Side-chain variants of a nanobody against shikimate kinase

The target was shikimate kinase from Bacillota, with the sequence: MKNIILIGMPASGKSTAGVLLAKTVGYGFIDSDLLIQNQQKRLLCEIIEREGAEKFIEIEENVNGALWAERCVVATGGSVVYGERAMKHLKELGTVVYLELSLAEVERRLKNIARRGVVMRRQGETLAELYAERAPLYEKYADATVACDGLGLEETVRAIAAAVGL

The starting nanobody, numbered sequentially and not by an antibody scheme, was: QVQLVESGGALVQPGGSLRLSCAASGFTFRIYTMRWYRQAPGKEREWVAGISPRTRYTSYEDSVEGRFTISRDDARNTVYLQMNSLKPEDTAVYYCAAVARVGDRGIHDYWGQGTQVTVSS

Predicted structure:
Amino acid sequence: MKNIILIGMPASGKSTAGVLLAKTVGYGFIDSDLLIQNQQKRLLCEIIEREGAEKFIEIEENVNGALWAERCVVATGGSVVYGERAMKHLKELGTVVYLELSLAEVERRLKNIARRGVVMRRQGETLAELYAERAPLYEKYADATVACDGLGLEETVRAIAAAVGL
Amino acid sequence: QVQLVESGGALVQPGGSLRLSCAASGFTFRIYTMRWYRQAPGKEREWVAGISPRTRYTSYEDSVEGRFTISRDDARNTVYLQMNSLKPEDTAVYYCAAVARVGDRGIHDYWGQGTQVTVSS
């Protein structure tokens, strides 16, 4: 069985649904952001602050581009799709599943997260800009798409499993 | 060695036009969202316009939409703001900013020093 690679916007549930999916189907679970932090021995925010966006994208691409796994659910960071070499490798490693949300649903979910101290406090147009930049890339790389608007956690897990034939 | 250098600010009569430029160096321009902000005396800095990398999605603050146009030239590492039908309330220092969003929550930005636009008779 191939790996399951989850991509999508922030708040799409990549890690949360990924862990539950892995438990449900008897797969391992990998969070590639944690692999980055372990390799770098720093938090993601420390890497970005100290070395900038270009270096973070390079590190993210190198870690995801060298990742090896069998029978795992892999949750990726929201910007993994900026790395063409990494995405080519991940598509060879497993089935890439896009956890799709509409812009409105991303806005709704992120407002709830922002109220708990997340750093997504930006001008009103910022999320729309990010969505417009990333959604075409998620669509480009996806082997399968799960429309997640209106789905709870268990419904999302079942939809991913169905999309990959489990 | 990162620089954002704004130019084109001037004194202009109401109804006039200006084109602002922001030349970028020392970073990978094509991966950044480019934005214009402005700050009038005694007021907080406010967002004016933005243009995304890759897809070139543009967005504008309500009071300037239809009058201002943001554009970018990735080959020249330059972002522009064409300002038409200028009004006295457009008087401000205009700042260029570059913003990259990486990961789920990472933001990294650079700022220019500003260029003065004055709209007065």
């Amino acid at each position: 069985m191939k790996n399951i690679i989850l991509i999508g916007m922030p708040a799409s549930g990549k890690s949360t649904a990924g862990v539950l999916l892995a438990k449900t189907v008897g797969y391992g679970f990998i969070d590639s952001d944690l692999l980055i932090q372990n390799q770098q021995k720093r938090l993601l925010c420390e890497i970005i602050e100290r070395e900038g966006a270009e270096k973070f994208i390079e590190i993210e691409e190198n870690v995801n581009g060298a990742l090896w796994a069998e029978r795992c659910v892999v949750a990726t960071g929201g910007s993994v799709v900026y790395g063409e070499r990494a995405m080519k490798h991940l598509k060879e490693l497993g089935t890439v599943v896009y956890l799709e949300l509409s812009l409105a649903e991303v806005e709704r979910r992120l407002k709830n997260i922002a109220r708990r101290g997340v750093v997504m406090r930006r001008q009103g147009e910022t999320l729309a800009e990010l969505y417009a930049e990333r959604a075409p890339l998620y669509e480009k790389y996806a082997d399968a798409t799960v429309a997640c608007d209106g789905l709870g956690l268990e419904e999302t897990v079942r939809a991913i499993a169905a999309a990959v034939g489990l | 060695q990162v620089q954002l250098v704004e130019s084109g600010g001037a004194l202009v009569q109401p109804g006039g036009s200006l084109r602002l430029s922001c030349a970028a160096s020392g970073f990978t321009f094509r991966i950044y969202t480019m934005r214009w902000y402005r700050q009038a005396p005694g007021k907080e800095r406010e967002w004016v316009a933005g243009i995304s990398p890759r897809t070139r999605y543009t967005s504008y603050e309500d009071s300037v939409e239809g009058r201002f146009t943001i554009s970018r030239d990735d080959a020249r590492n330059t972002v522009y703001l064409q300002m038409n039908s200028l009004k006295p309330e457009d008087t401000a220092v205009y700042y260029c900013a570059a913003v990259a969003r990486v990961g789920d929550r990472g933001i990294h930005d650079y700022w220019g020093q500003g260029t003065q636009v004055t709209v007065s008779s």

All structures were computed, not measured, so every effect on binding is a prediction.

The first round made the edit I107E in the binder's CDR3, and the variant was less likely to bind, by the model, than the starting design. The isoleucine had only grazed target I48 and V119, and the glutamate kept no lasting contact. Even this marginal position may have been a poor place for a charge, given its nonpolar neighbors. The starting design remained the parent.

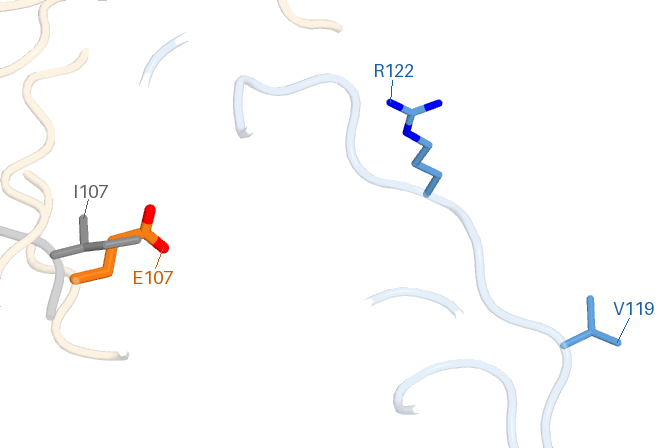
The I107E edit with target V119 and R122, showing the old side chain in gray, the new one in orange and target residues in blue. In every panel, a dashed line is a polar contact in that particular model; the text counts only contacts that most of the models share.

In the second round, R105L, also in CDR3, was computed to be favorable. The arginine had found no stable partner on the target, whereas the leucine brushed target P10 and L110. Contacts so light left the cause uncertain: the benefit could have come from a little nonpolar packing or from removing a long, positively charged side chain. R105L was carried forward.

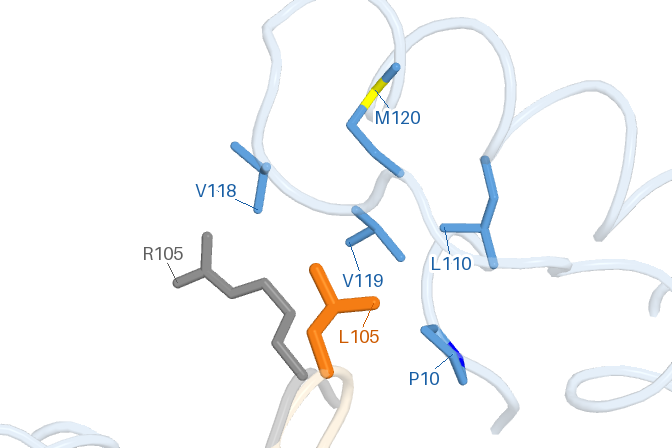
The R105L edit with target P10, L110, V118, V119 and M120.

The CDR3 edit R101F, in the third round, left the predicted likelihood of binding about unchanged. Like the arginine, the phenylalanine lay against target L130 and hydrogen-bonded through its backbone to target R134. It added packing on target T126, and binder L105 settled against target L110, but binder S59 lost its hydrogen bond to target E129. These changes may have offset one another, and the parent was kept.

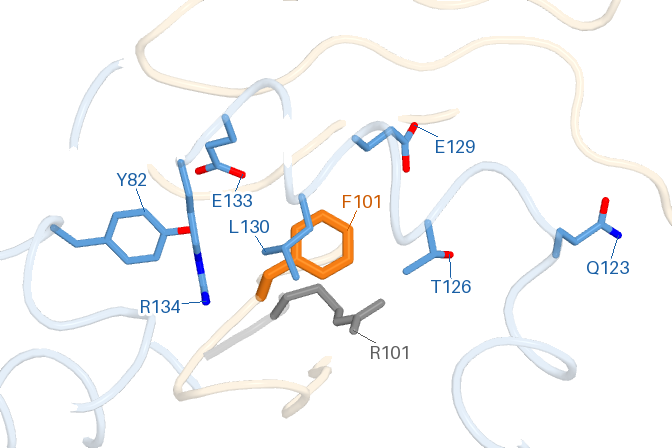
The R101F edit among target residues including T126, E129, L130 and R134.

The fourth round introduced G103L, which the model made far less likely to bind. The backbone of this CDR3 glycine had formed hydrogen bonds with target S79 and R134. With leucine there, the binder could not be placed reliably on the target. The absence of a side chain probably let the loop approach closely enough to make those bonds, and G103 was retained.

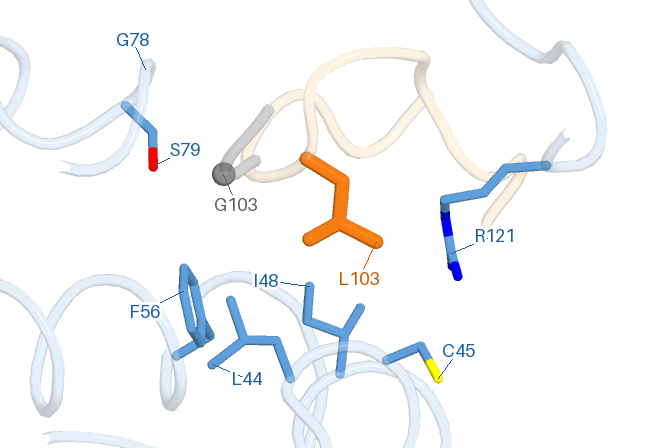
The G103L edit among target residues including I48, F56, G78 and S79.

T55H, in the fifth round, was computed to be strongly unfavorable and was set aside. The threonine, in CDR2, had rested against E133 on a target helix, while the histidine made no consistent contact. The ring was plausibly too large for a space that suited a short polar side chain.

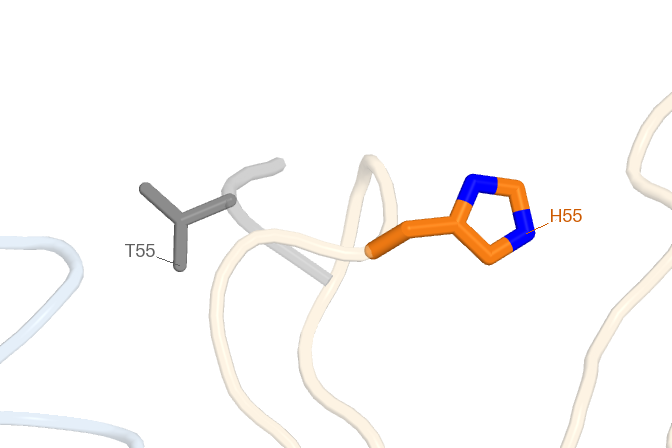
The T55H edit, with the old binder laid onto the new pose and no target residue close enough to be drawn.

With R54Y in the sixth round, the nanobody became less likely to bind, by the model. This CDR2 arginine had packed against target Y82 and E133 and formed a salt bridge with the latter. Tyrosine preserved only the contact with Y82, suggesting that a neutral ring could supply some of the packing but could not replace the pairing of charges. The parent stood.

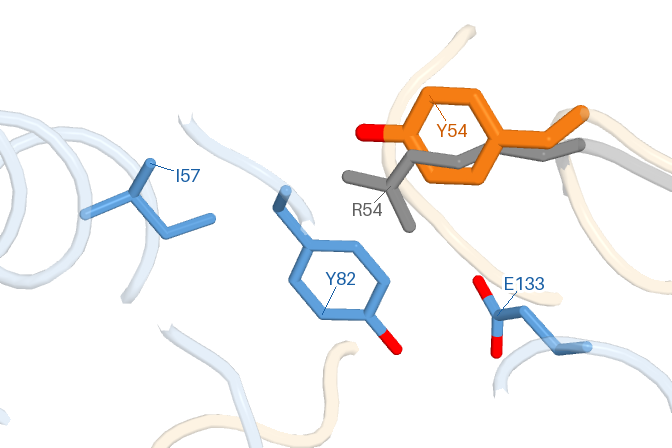
The R54Y edit with target I57, Y82 and E133.

The seventh round tested S52T in CDR2, and the computed effect was favorable. Serine had scarcely reached target E129, whereas threonine packed against it. Threonine retains the hydroxyl and adds a methyl group, which likely filled a small gap beside the target helix without sacrificing polarity. The new parent carried S52T+R105L.

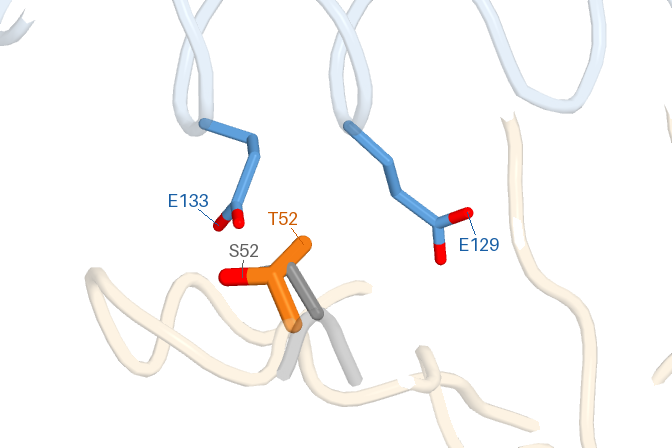
The S52T edit with target E129 and E133.

R54G, in the eighth round, made binding far less likely by the model and was not kept. In this parent, binder R54 lay against target Y82 and E133 and held E133 through both a salt bridge and a backbone hydrogen bond. Glycine maintained none of these. The penalty was larger than that for tyrosine, consistent with the packing having value in addition to the charge, although a more flexible loop may also have contributed.

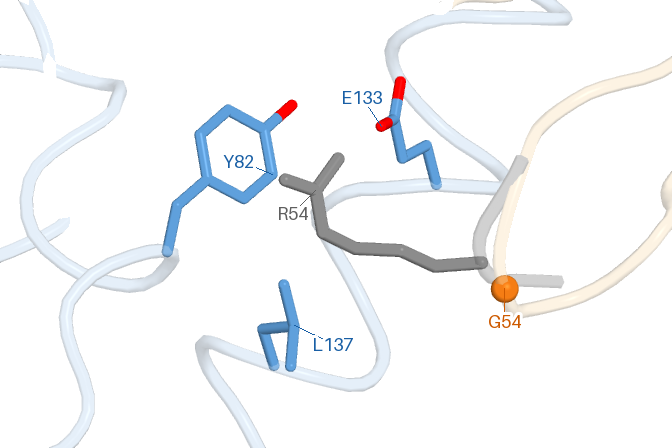
The R54G edit with target Y82, E133 and L137.

The ninth round moved to CDR1 with Y32W, an edit computed to be highly unfavorable. The tyrosine had leaned on target E54 and hydrogen-bonded to it, and the tryptophan variant gave no dependable bound arrangement. Tryptophan is larger and lacks the phenolic hydroxyl, so it probably could not meet the carboxylate in the same geometry. Y32 stayed.

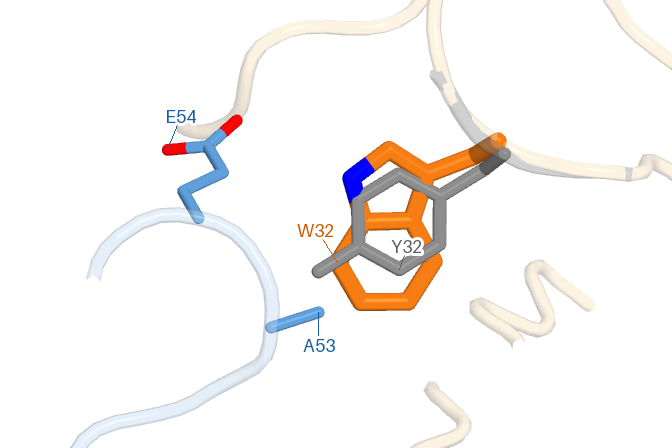
The Y32W edit with target A53 and E54.

In the tenth round, D104L left the binder far less likely to bind, according to the model. The CDR3 aspartate had sat against target P10, formed a salt bridge with target K14 and accepted a hydrogen bond from the backbone of target G78. No trustworthy placement emerged for the variant, which was dropped. Leucine has a similar branched shape but can make neither polar interaction, which pointed to the carboxylate as the important feature.

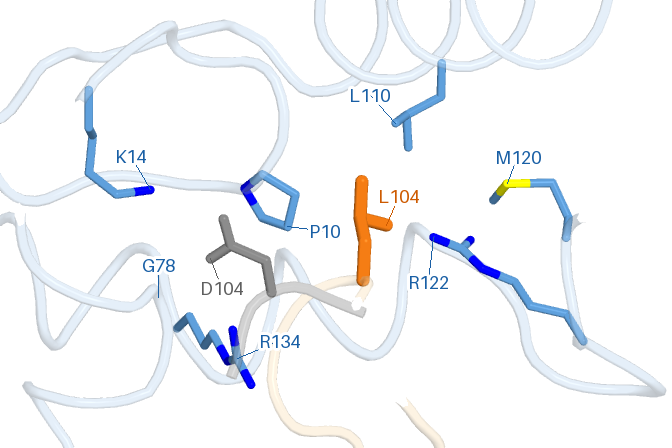
The D104L edit among target residues including P10, K14, G78 and R134.

The eleventh round brought T55R, with a large, unfavorable computed effect. In the parent, the threonine packed on target E133 and hydrogen-bonded to the backbone of target A132. Arginine merely skimmed target P136, and the neighboring binder R54 lost its packing and backbone hydrogen bond with E133. As with histidine, size seemed the likely problem, and a positive charge near a glutamate did not compensate. T55 was retained.

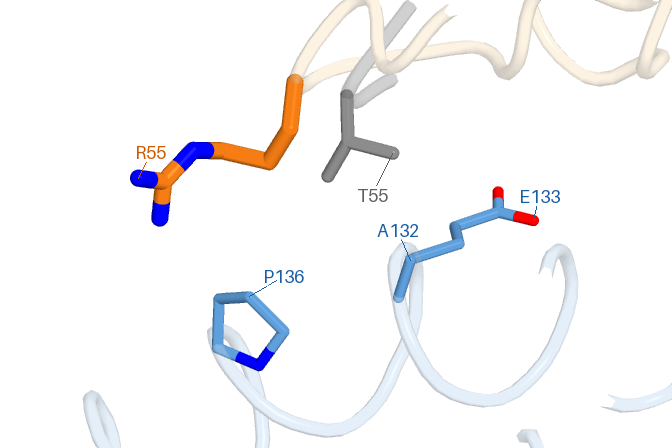
The T55R edit with target A132, E133 and P136.

P53D, the CDR2 edit of the twelfth round, was computed to be unfavorable and went no further. Proline had fitted against target E133, but aspartate made only glancing contact. Repulsion between the two carboxylates was a reasonable explanation, as was the loss of proline's restraint on the loop.

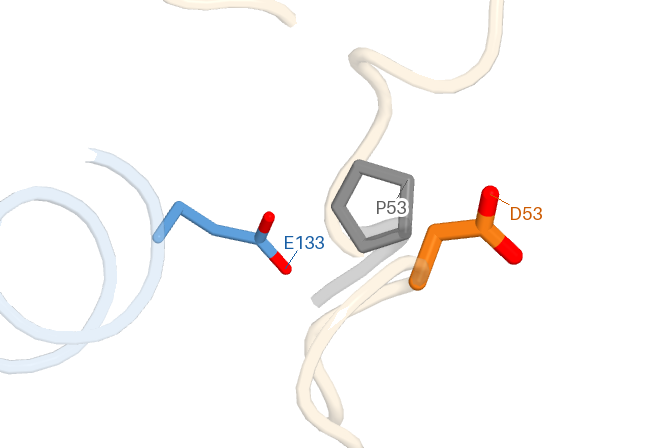
The P53D edit with target E133.

In the thirteenth round, the model found R54K less likely to bind than the parent. Lysine still lay against target E133, but the salt bridge, the backbone hydrogen bond and the contact with target Y82 were gone. Positive charge alone therefore appeared insufficient. Together with the tyrosine and glycine variants, this suggested that arginine's reach and flat guanidinium group let it engage both target residues at once, and R54 remained.

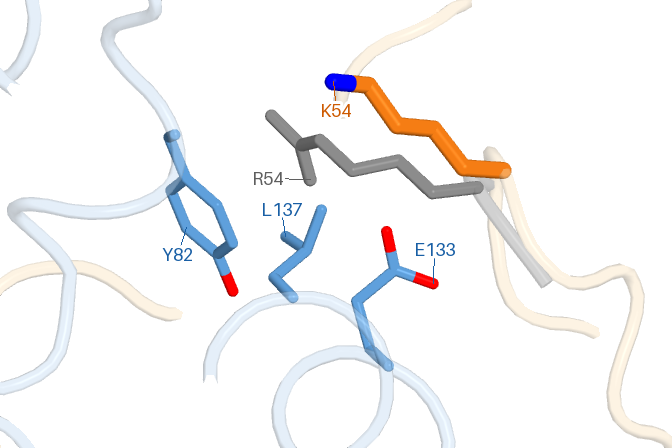
The R54K edit with target Y82, E133 and L137.

L105D, in the fourteenth round, was computed to be roughly neutral. The leucine only brushed target P10 in this parent, and the aspartate had no persistent contact. Because such different side chains fared alike, the earlier benefit of R105L probably owed more to removing arginine than to leucine's packing. The parent kept L105.

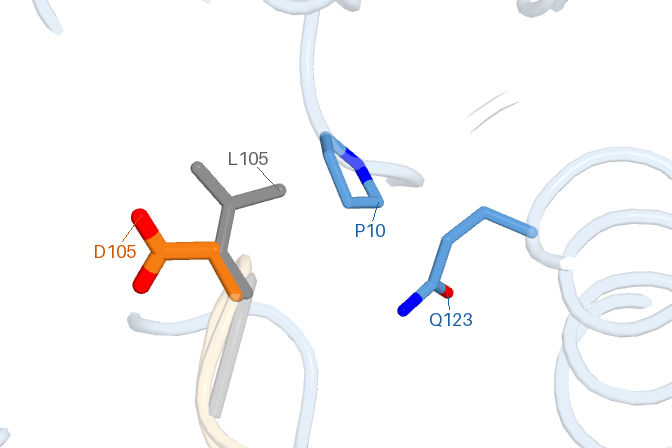
The L105D edit with target P10 and Q123.

The fifteenth round repeated R101F on the parent that now contained T52, and this time the variant was more likely to bind, by the model. Phenylalanine replaced arginine's hydrogen bond to target T126 with packing, while preserving the contact with target L130 and the backbone hydrogen bond to target R134. Binder R35 gained a hydrogen bond to T126, and binder S59 again lost its bond to target E129. The ring may have covered nonpolar surface while R35 took over the polar role. The parents in the two tests differed only by S52T, although the contacts did not establish why that mattered. R101F was carried forward.

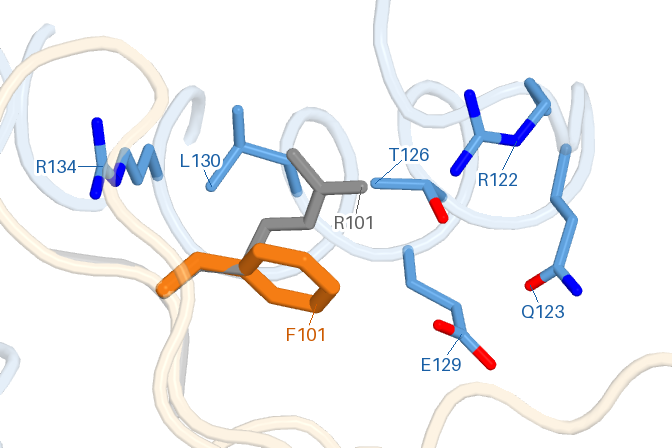
The R101F edit among target residues including R122, T126, L130 and R134.

In the sixteenth round, S59A in CDR2 was computed to be very unfavorable and was discarded. The serine by then made only faint contact with target E129, yet the alanine variant could not be positioned with confidence. The contacts did not explain so large an effect, though the hydroxyl may have supported the local structure.

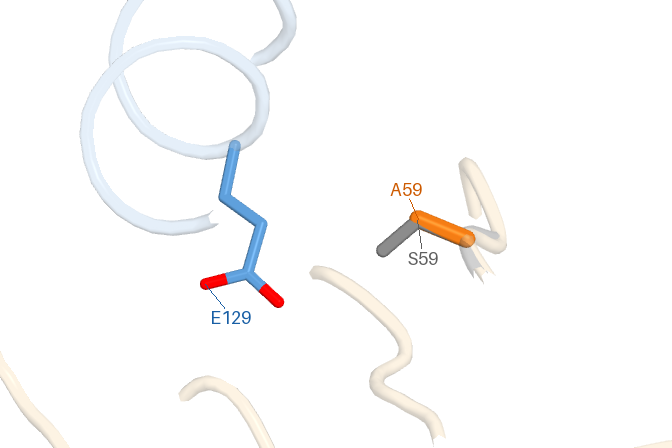
The S59A edit with target E129, the variant laid onto the earlier design's pose.

The best design overall carried S52T+R101F+R105L. It had a confidently predicted interface and was far more likely to bind, by the model, than the starting nanobody. Its sequence was: QVQLVESGGALVQPGGSLRLSCAASGFTFRIYTMRWYRQAPGKEREWVAGITPRTRYTSYEDSVEGRFTISRDDARNTVYLQMNSLKPEDTAVYYCAAVAFVGDLGIHDYWGQGTQVTVSS

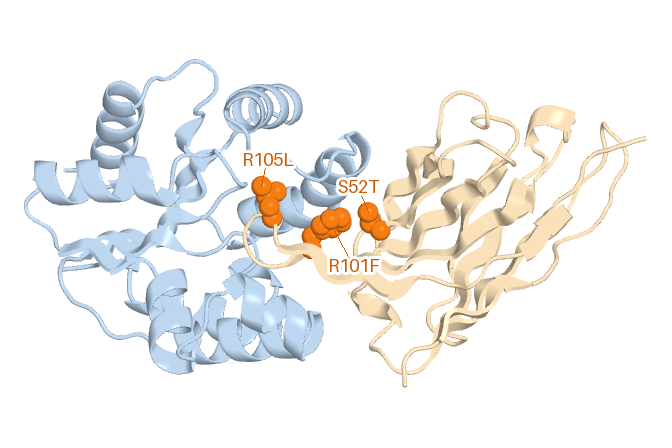
The whole final complex, with the target in pale blue, the binder in pale orange and the side chains changed by S52T+R101F+R105L as orange spheres.

Taken together, the predictions favored a binder that met the target's helical glutamates with closely fitted polar groups. Target E54 was held by binder T28, I31 and Y32, with tyrosine preferred to tryptophan at position 32. Around target E129 and E133, the model favored compact threonines at binder positions 52 and 55, proline at 53, arginine at 54 and serine at 59. Binder R35 and Y57 also engaged this helix, but were never varied.

In CDR3, the predictions favored glycine at 103 for backbone bonds to target S79 and R134, aspartate at 104 facing target K14 and, with binder T52 present, phenylalanine at 101 against target T126 and L130. Binder V102, also unvaried, occupied the nonpolar patch of target I48, A53, F56 and I57. Binder position 105 accepted leucine or aspartate, with arginine less favorable than leucine. The changes to avoid in the binder, by the model, were added bulk at 32, 55 or 103, an acidic residue at 53 or 107, and loss of the guanidinium at 54, the hydroxyl at 59 or the carboxylate at 104.